Designing an antibody Fv against a Metarhizium RlpA-like protein

The target was an RlpA-like double-psi beta-barrel domain-containing protein from Metarhizium, possibly just one domain of it.

Target sequence: MYSITTAVAAILALTLTAKAQTISGQFTHYDIGLVACGETHDNTEMVAAISKDRFGPSTTLCGRKLRIHYEDKSAEVTIVDSCQDCSSSSLDLSPAAFTALVGSHEPGRVDGTWEFI

Starting Fv: VH: DVQLQESGPSLVKPSQTLSLTCSVTGDSIRYNSWSWIRKFPGNRLEYMGYVRNIRRFFYNPSLKSRISITRDTSKNQYYLDLNSVTTEDTATYYCANGSLDYWGQGTLVTVSA VL: DIVLTQSPATLSVTPGNSVSLSCRASQSVGDDLHWYQQKSHESPRLLIKYASRRASGIPSRFRGRGRGTRFRLSINSVETEDFGMYFCQQHDDWLRTFGGGTKLEIK

Computed backbone of the complex, before any changes:
Amino acid sequence: MYSITTAVAAILALTLTAKAQTISGQFTHYDIGLVACGETHDNTEMVAAISKDRFGPSTTLCGRKLRIHYEDKSAEVTIVDSCQDCSSSSLDLSPAAFTALVGSHEPGRVDGTWEFI
Amino acid sequence: DVQLQESGPSLVKPSQTLSLTCSVTGDSIRYNSWSWIRKFPGNRLEYMGYVRNIRRFFYNPSLKSRISITRDTSKNQYYLDLNSVTTEDTATYYCANGSLDYWGQGTLVTVSA
Amino acid sequence: DIVLTQSPATLSVTPGNSVSLSCRASQSVGDDLHWYQQKSHESPRLLIKYASRRASGIPSRFRGRGRGTRFRLSINSVETEDFGMYFCQQHDDWLRTFGGGTKLEIK
């Protein structure tokens, strides 16, 4: 349990205690348009929806960045939307973000990890 | 205040397609996802699936290729089609939003000859 | 599929007494476990979301707790309007599933 935390602390000596926790969940993808944060985005942008539970009733998380991981790949995405069908550990990614991580849209969902940055 | 209302036939013959409509008021179905759930005799609930848009949907594997959930954003309605029904599909069908905190009142669909 | 096992199947109680309903998951669901009430001829009504958070308008006598595979719904001082079916539901992104339900009935 704690050996991974120790290794991260040793590598990132400049960062104190990481308040960011790695979250294990699922990634899906959807067509982007007008989103909960009130802007219009498109499928080529690196953006995501976070669960309704985490997004909350306000736009506090709008613009917040996440690091997402799948196998040996990672990427950064910006929260722009709320996802009602997502569990609290899952993200709904733009097509660009999903493809950057997974390589195609053929899988409807994959297991991965992510954290706030 | 979000309200959902199921409509459609109450009786369907075996091998036919069960088709239901969910009409939504108080929110636009253009955004987020919209679900179908059913409750069998004996109080067993089954999540059937959701639709968000043409690229993003989910269908319960137990329904395989028999299920289709679609929407018409101009009417603010979404639909359930369940093909090749049998008497085992007799249930009360509910529409609900994606987070399952708003449900329709349910409609009983009986499958019998 | 994640199987949710609810117990007991039926719980008879005199109004004013307190009860506890159990839901056990076949694998960990973290806190993504939700509770619904369904009275006769009504739609399911969300009571508790994310194991312990009461939904809007839900009386404080309803309390949820648990994490991982074991969850409980407590009703302190059961009222006559509380009788009906109670279902747990997990929000796994593969497939949401419901427990078989606990019927809460008057003793």
């Amino acid at each position: 349990m704690y050996s991974i935390t120790t290794a991260v602390a040793a590598i990132l000596a400049l960062t104190l205690t990481a308040k960011a926790q790695t979250i294990s969940g699922q990634f899906t993808h959807y067509d982007i348009g007008l989103v909960a944060c009130g802007e219009t985005h498109d499928n080529t942008e690196m953006v995501a929806a976070i669960s309704k539970d985490r997004f909350g009733p306000s736009t506090t998380l709008c613009g917040r960045k996440l690091r997402i991981h799948y196998e040996d790949k990672s990427a950064e995405v910006t929260i722009v939307d709320s996802c009602q069908d997502c569990s609290s550990s899952s993200l709904d990614l733009s097509p660009a973000a999903f493809t950057a991580l997974v390589g195609s849209h053929e899988p409807g969902r994959v297991d991965g990890t992510w954290e706030f940055i | 205040d979000v309200q959902l209302q199921e409509s459609g036939p109450s009786l369907v013959k075996p091998s036919q397609t069960l088709s239901l409509t969910c009409s939504v008021t108080g929110d636009s179905i253009r955004y987020n996802s919209w679900s179908w759930i059913r409750k069998f005799p004996g109080n067993r609930l089954e999540y059937m699936g959701y639709v968000r848009n043409i690229r993003r949907f989910f269908y319960n594997p137990s329904l395989k290729s028999r299920i289709s959930i679609t929407r018409d954003t101009s009417k603010n309605q979404y639909y359930l089609d369940l093909n090749s029904v049998t008497t085992e599909d007799t249930a009360t069908y509910y529409c609900a939003n994606g987070s399952l905190d708003y449900w329709g009142q349910g409609t009983l669909v009986t499958v019998s000859a | 599929d994640i199987v949710l096992t609810q117990s007991p199947a039926t719980l008879s109680v005199t109004p004013g007494n307190s009860v506890s309903l159990s839901c056990r998951a076949s694998q960990s669901v973290g806190d993504d476990l939700h509770w619904y009430q369904q009275k006769s001829h009504e739609s399911p009504r969300l009571l508790i979301k994310y194991a312990s958070r009461r939904a809007s308008g839900i009386p404080s006598r309803f309390r949820g707790r648990g994490r991982g595979t074991r969850f409980r719904l407590s009703i302190n001082s059961v009222e006559t309007e509380d009788f009906g079916m109670y279902f747990c539901q997990q929000h796994d992104d593969w497939l949401r599933t419901f427990g078989g339900g606990t019927k809460l009935e008057i003793k």

The site was largely polar, spanning strand residues such as Gln26 and Asp92, helical Lys52 and Asp53, and loops carrying Tyr30, Asp31, Leu34, Gln84 to Ser88, and Arg109. Antibody residues are prefixed H: (heavy) or L: (light) and numbered sequentially along each chain; unprefixed residues are the target's. All structures and effects were computed, with nothing measured in a lab. Each variant was built on and compared with the reference, the best design up to that point.

1. L:H91F was disfavored by the calculation. L:His91 in CDR-L3 had packed against Asp85 and hydrogen-bonded to its backbone. Phenylalanine cannot make that bond, which may have mattered in this setting, but the variant gave no reliable pose to inspect.

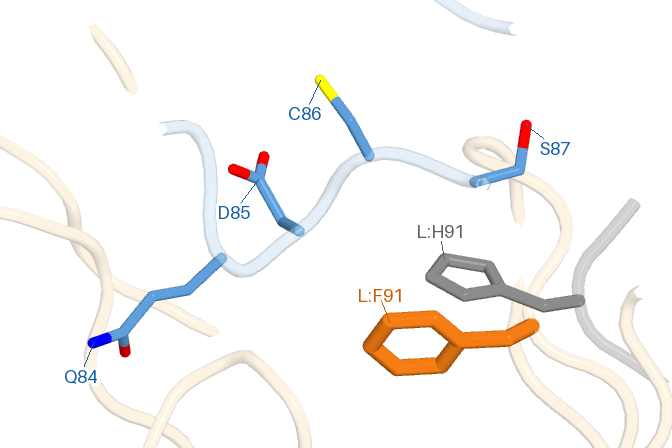
L:H91F near Gln84 to Ser87, with the old side chain gray, the new one orange and target residues blue. These views use one predicted model apiece and draw its polar contacts as dashes; the discussion ignores those that don't recur across predictions.

2. With H:R55S + H:S99D + L:D93R, predicted affinity fell sharply. H:Arg55 had formed a salt bridge with Asp31, H:Ser99 had hydrogen-bonded to Lys52 and Gln84, and L:Asp93 to Ser87, Ser90 and Arg109. Each edit changed a charge, and the last risked repelling Arg109. The pose became uncertain, and no single edit could be blamed.

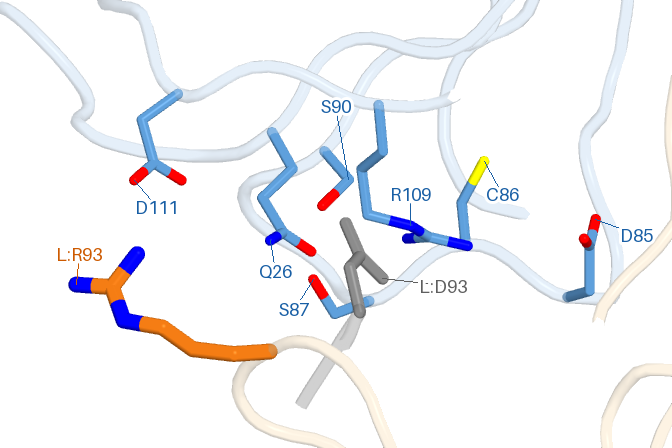
L:D93R with Gln26, Ser87, Ser90 and Arg109.

3. L:Y50N was predicted to be neutral. In CDR-L2, L:Tyr50 had rested on Asp53 and Ser88. The smaller asparagine left Ser88 but hydrogen-bonded to Asp53, while H:Asn32 lost its bond to the Gln84 backbone. The gains and losses apparently balanced, and the reference stayed.

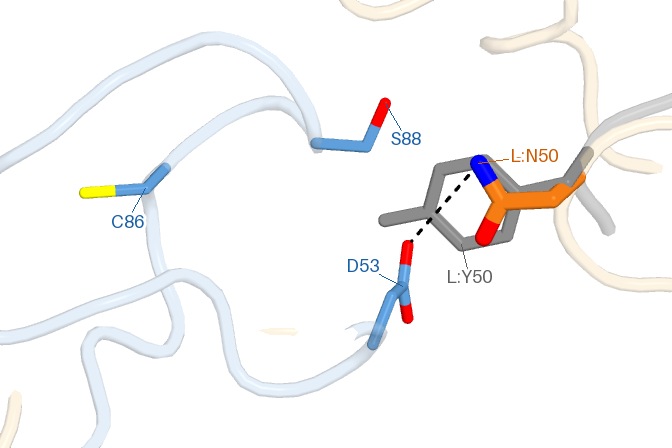
L:Y50N with Asp53, Cys86 and Ser88.

4. The modelled interaction got weaker with L:R96M. L:Arg96 in CDR-L3 had only grazed Asp85, and methionine yielded no dependable pose. A positive charge near this acidic residue may have helped even without close contact.

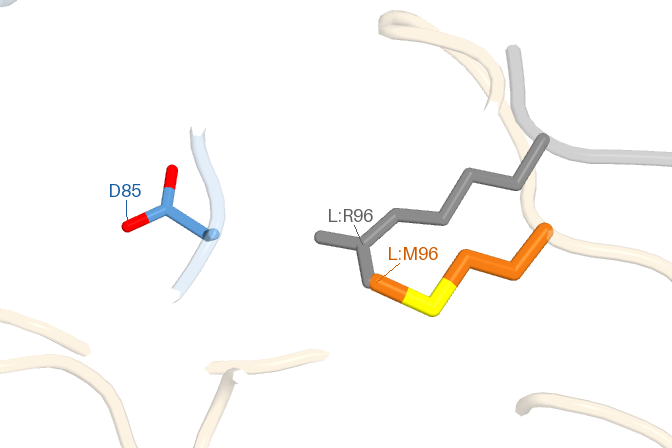
L:R96M beside Asp85.

5. H:R55Y was predicted to be strongly deleterious. Besides pairing with Asp31, H:Arg55 in CDR-H2 had packed on His29 and hydrogen-bonded to His105. No trustworthy pose emerged, but a rigid, neutral ring was presumably a poor substitute for a flexible cation.

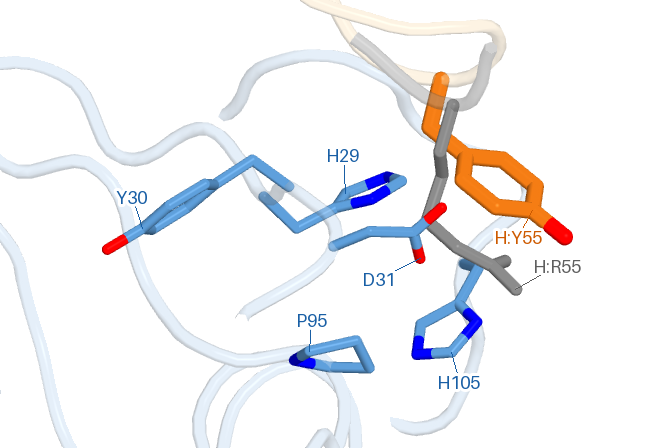
H:R55Y with His29, Tyr30, Asp31 and His105.

6. H:R52N + H:R56H + H:D101S was expected to reduce affinity greatly. H:Arg52 had formed salt bridges with Asp81 and Asp92, H:Arg56 with Asp85 and Asp92, and H:Asp101 with Lys52. Removing these charges together probably explained the failure to dock convincingly, though their individual shares remained unknown.

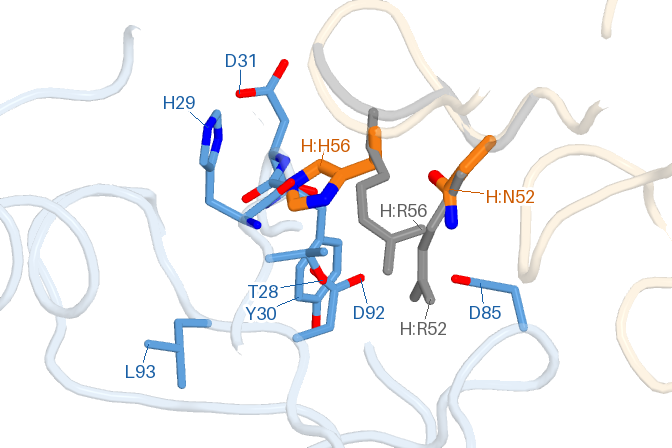
H:R56H and H:R52N near Tyr30, Asp85 and Asp92, with the variant laid onto the earlier design's pose.

7. Predicted affinity fell with L:D93E. L:Asp93 in CDR-L3 had touched Gln26 and hydrogen-bonded to Ser87, Ser90 and Arg109, whereas glutamate held no consistent contact. The charge was unchanged, so the extra methylene probably spoiled the fit. H:Arg52 also traded its Asp92 salt bridge for a bond to the Ser82 backbone.

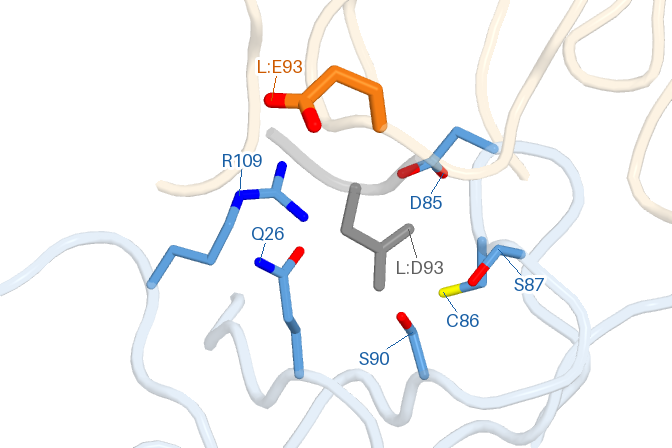
L:D93E with Gln26, Ser87, Ser90 and Arg109.

8. The calculation heavily disfavored L:D92Y. L:Asp92 had made no stable target contact and the variant's pose was unreliable, so the contacts offered no explanation. An effect on the shape of CDR-L3 was one possibility.

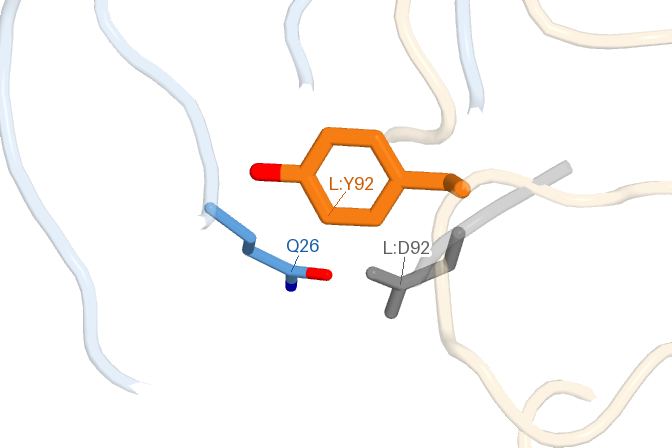
L:D92Y near Gln26.

9. L:D93Q made the modelled interaction much weaker and left no credible pose. Glutamine has glutamate's extra length and also lacks the charge. Its larger penalty suggested that both shortness and acidity suited this spot beside the serines and Arg109.

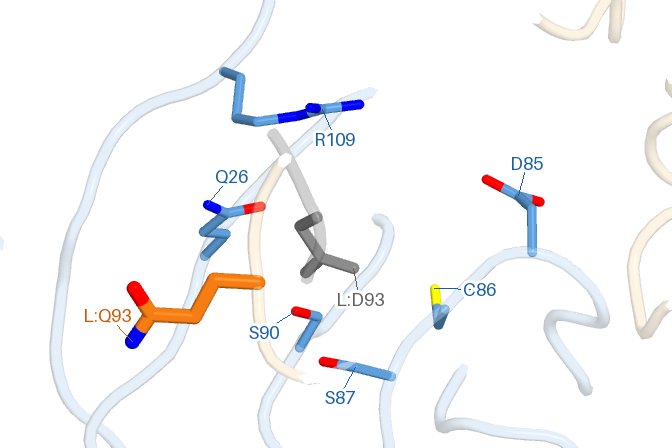
L:D93Q with Gln26, Ser87, Ser90 and Arg109.

10. H:Y50T + L:Y50N + L:W94Y was expected to enhance affinity and became the reference. H:Thr50 still packed on Asp85 but gave up the tyrosine's hydrogen bonds to Asp85 and Arg109. L:Asn50 again bonded to Asp53. Where L:Trp94 had packed only on Arg109, L:Tyr94 also reached Gln26, Cys86 and Ser90, although L:Asp93 lost some contacts. That broader packing was a plausible source of the gain, but it was not isolated.

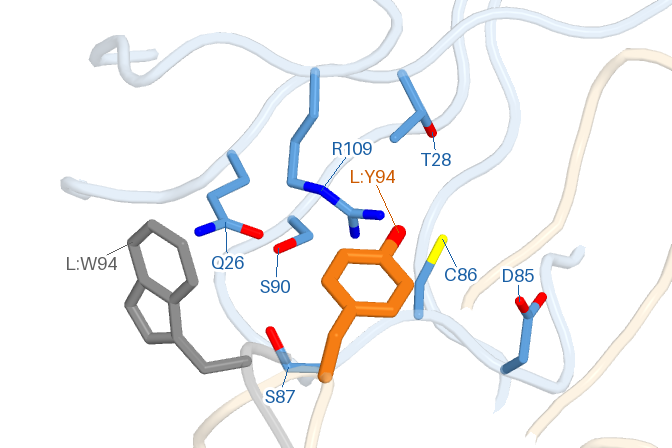
L:W94Y with Gln26, Cys86, Ser90 and Arg109, with the old binder laid onto the new pose.

11. L:Y94L was predicted to be deleterious. Leucine kept the Arg109 contact but lost Gln26, Cys86 and Ser90, and new packing of H:Arg55 on Pro95 did not compensate. Tyrosine's flat, polar-tipped ring seemed better suited to this hydrophilic patch.

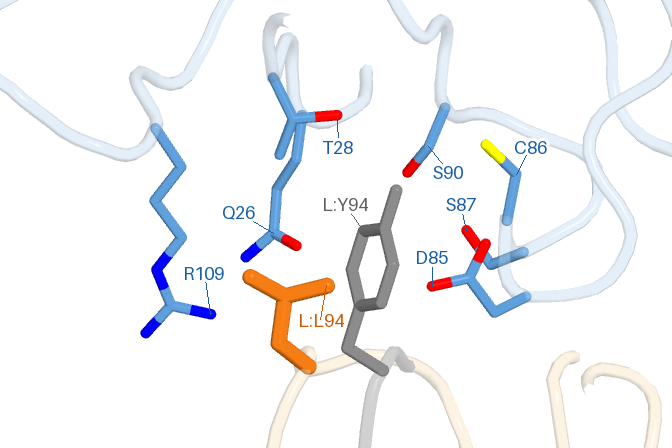
L:Y94L with Gln26, Cys86, Ser90 and Arg109.

12. Predicted affinity rose with L:H91F + L:R96K, and both edits were kept. L:Phe91 packed on Ser87 instead of Asp85 and Cys86, while L:Lys96 made the hydrogen bond to the Asp85 backbone that L:His91 had supplied. L:Asp32 also gained a bond to the Ser88 backbone. Lysine taking over the donor role could explain why phenylalanine was tolerated here but not in variant 1, though the reference had also changed since then.

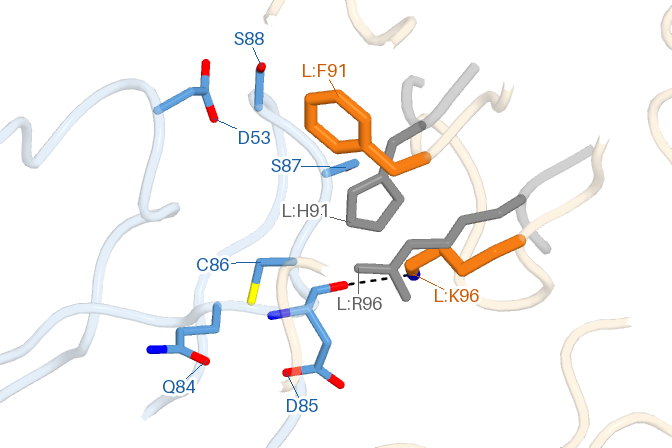
L:H91F and L:R96K with Gln84, Asp85, Cys86 and Ser87.

13. H:N32S + H:R52K was strongly disfavored by the calculation. H:Asn32 in CDR-H1 had been hydrogen-bonding to Gln84, which the shorter serine scarcely reached. H:Lys52 kept Tyr30 and Asp92 but lost Asp81 and the Ser82 backbone, perhaps because an amine spans fewer partners than a guanidinium group. Either edit could have driven the drop.

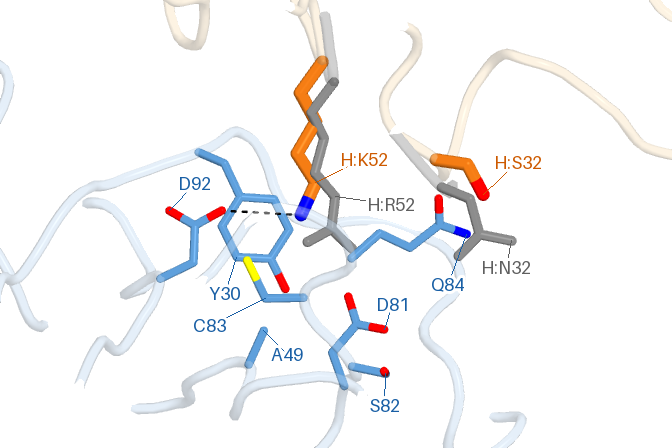
H:R52K and H:N32S with Tyr30, Asp81, Ser82, Gln84 and Asp92.

14. H:R55V was expected to reduce affinity. Valine packed only on Tyr30, giving up His29, Pro95, the Asp31 salt bridge and the His105 hydrogen bond. As with tyrosine, the result pointed to a need for arginine's reach and charge.

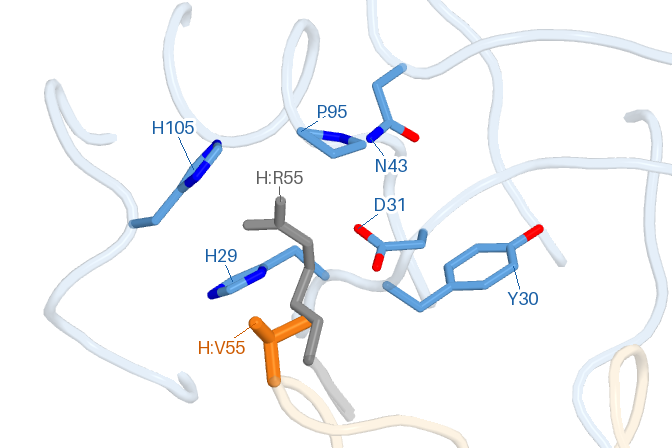
H:R55V with His29, Tyr30, Asp31, Pro95 and His105.

15. The modelled interaction got stronger with H:Y31I, which was carried forward. Both side chains at this CDR-H1 position packed on Leu34, and H:Arg52 actually lost its links to Ser82 and Asp92, so the contacts did not explain the gain. Compact isoleucine may simply have fitted the hydrophobic spot better.

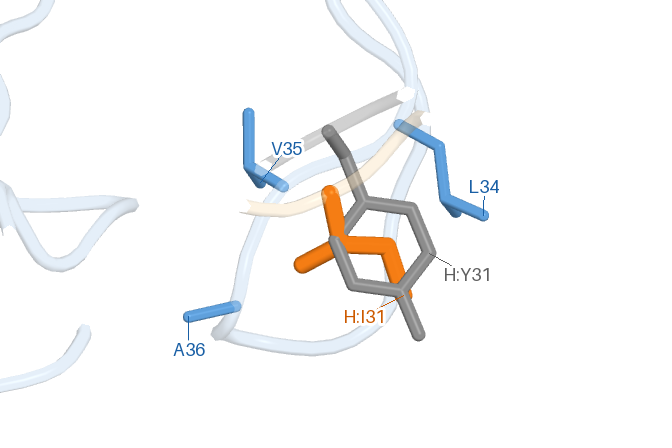
H:Y31I with Leu34, Val35 and Ala36.

16. With H:I31Y + L:N50Y + L:Y94I, predicted affinity fell steeply. H:Tyr31 still touched Leu34, and L:Tyr50 packed on Asp53 without asparagine's hydrogen bond. L:Ile94 kept Arg109 but lost Gln26 and Thr28, which L:Tyr94 had been covering. A new salt bridge from L:Asp93 to Arg109 did not rescue the variant. Variants 11 and 15 suggested that the edits at L:94 and H:31 both contributed.

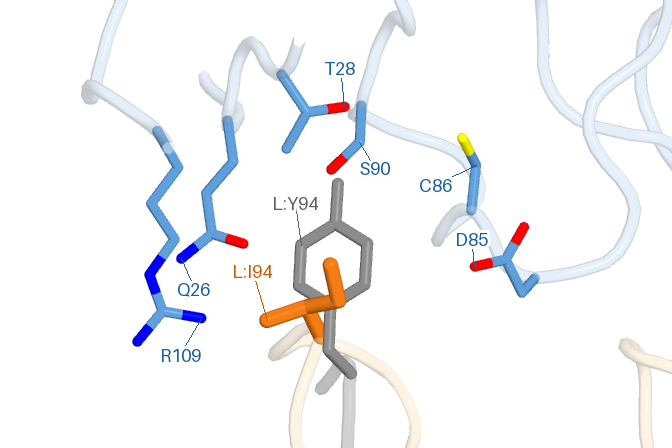
L:Y94I with Gln26, Thr28 and Arg109.

17. H:I31L + H:N97M was predicted to be deleterious. Leucine added Val35 to the Leu34 contact, but in CDR-H3 methionine merely brushed Gln84, to which H:Asn97 had hydrogen-bonded. Losing that polar partner was a plausible cause, though the edits were not separated.

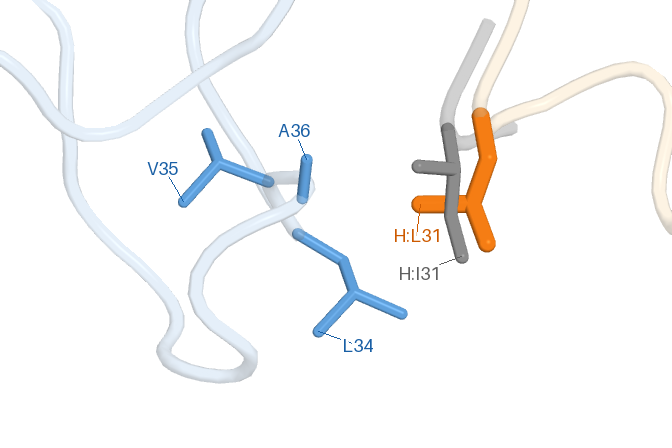
H:I31L with Leu34, Val35 and Ala36.

The best design was variant 15, carrying H:Y31I + H:Y50T + L:Y50N + L:H91F + L:W94Y + L:R96K. Its predicted affinity was far above that of the start, and its interface was modelled with confidence.

Final Fv: VH: DVQLQESGPSLVKPSQTLSLTCSVTGDSIRINSWSWIRKFPGNRLEYMGTVRNIRRFFYNPSLKSRISITRDTSKNQYYLDLNSVTTEDTATYYCANGSLDYWGQGTLVTVSA VL: DIVLTQSPATLSVTPGNSVSLSCRASQSVGDDLHWYQQKSHESPRLLIKNASRRASGIPSRFRGRGRGTRFRLSINSVETEDFGMYFCQQFDDYLKTFGGGTKLEIK

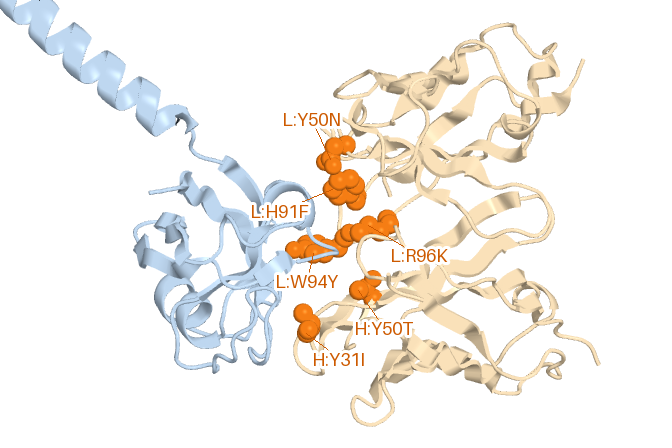
The final complex, with the target pale blue, the binder pale orange and side chains that differ from the start as orange spheres.

Overall, the predictions favored matching this target's acidic surface with arginines in CDR-H2: H:Arg55 at Asp31, H:Arg52 at Asp81, and H:Arg56 at Asp85 and Asp92. Only H:Arg55 was tested alone. The best model also paired H:Asp101 and H:Ser99 with Lys52, and surrounded Gln84 and Asp85 with small polar side chains, including H:Asn32, H:Ser33 and H:Asn97.

Packing was favored from isoleucine at H:31 against Leu34, tyrosine at L:94 across Gln26, Thr28 and Arg109, and phenylalanine at L:91 when accompanied by L:Lys96 at Asp85. L:50 accepted either asparagine or tyrosine. The calculations argued against uncharged residues at H:55, methionine at L:96, aliphatic residues at L:94, and tyrosine at L:92. They also disfavored lengthening or neutralizing L:Asp93, although that was tested only in the starting design and its contacts had faded by the final model.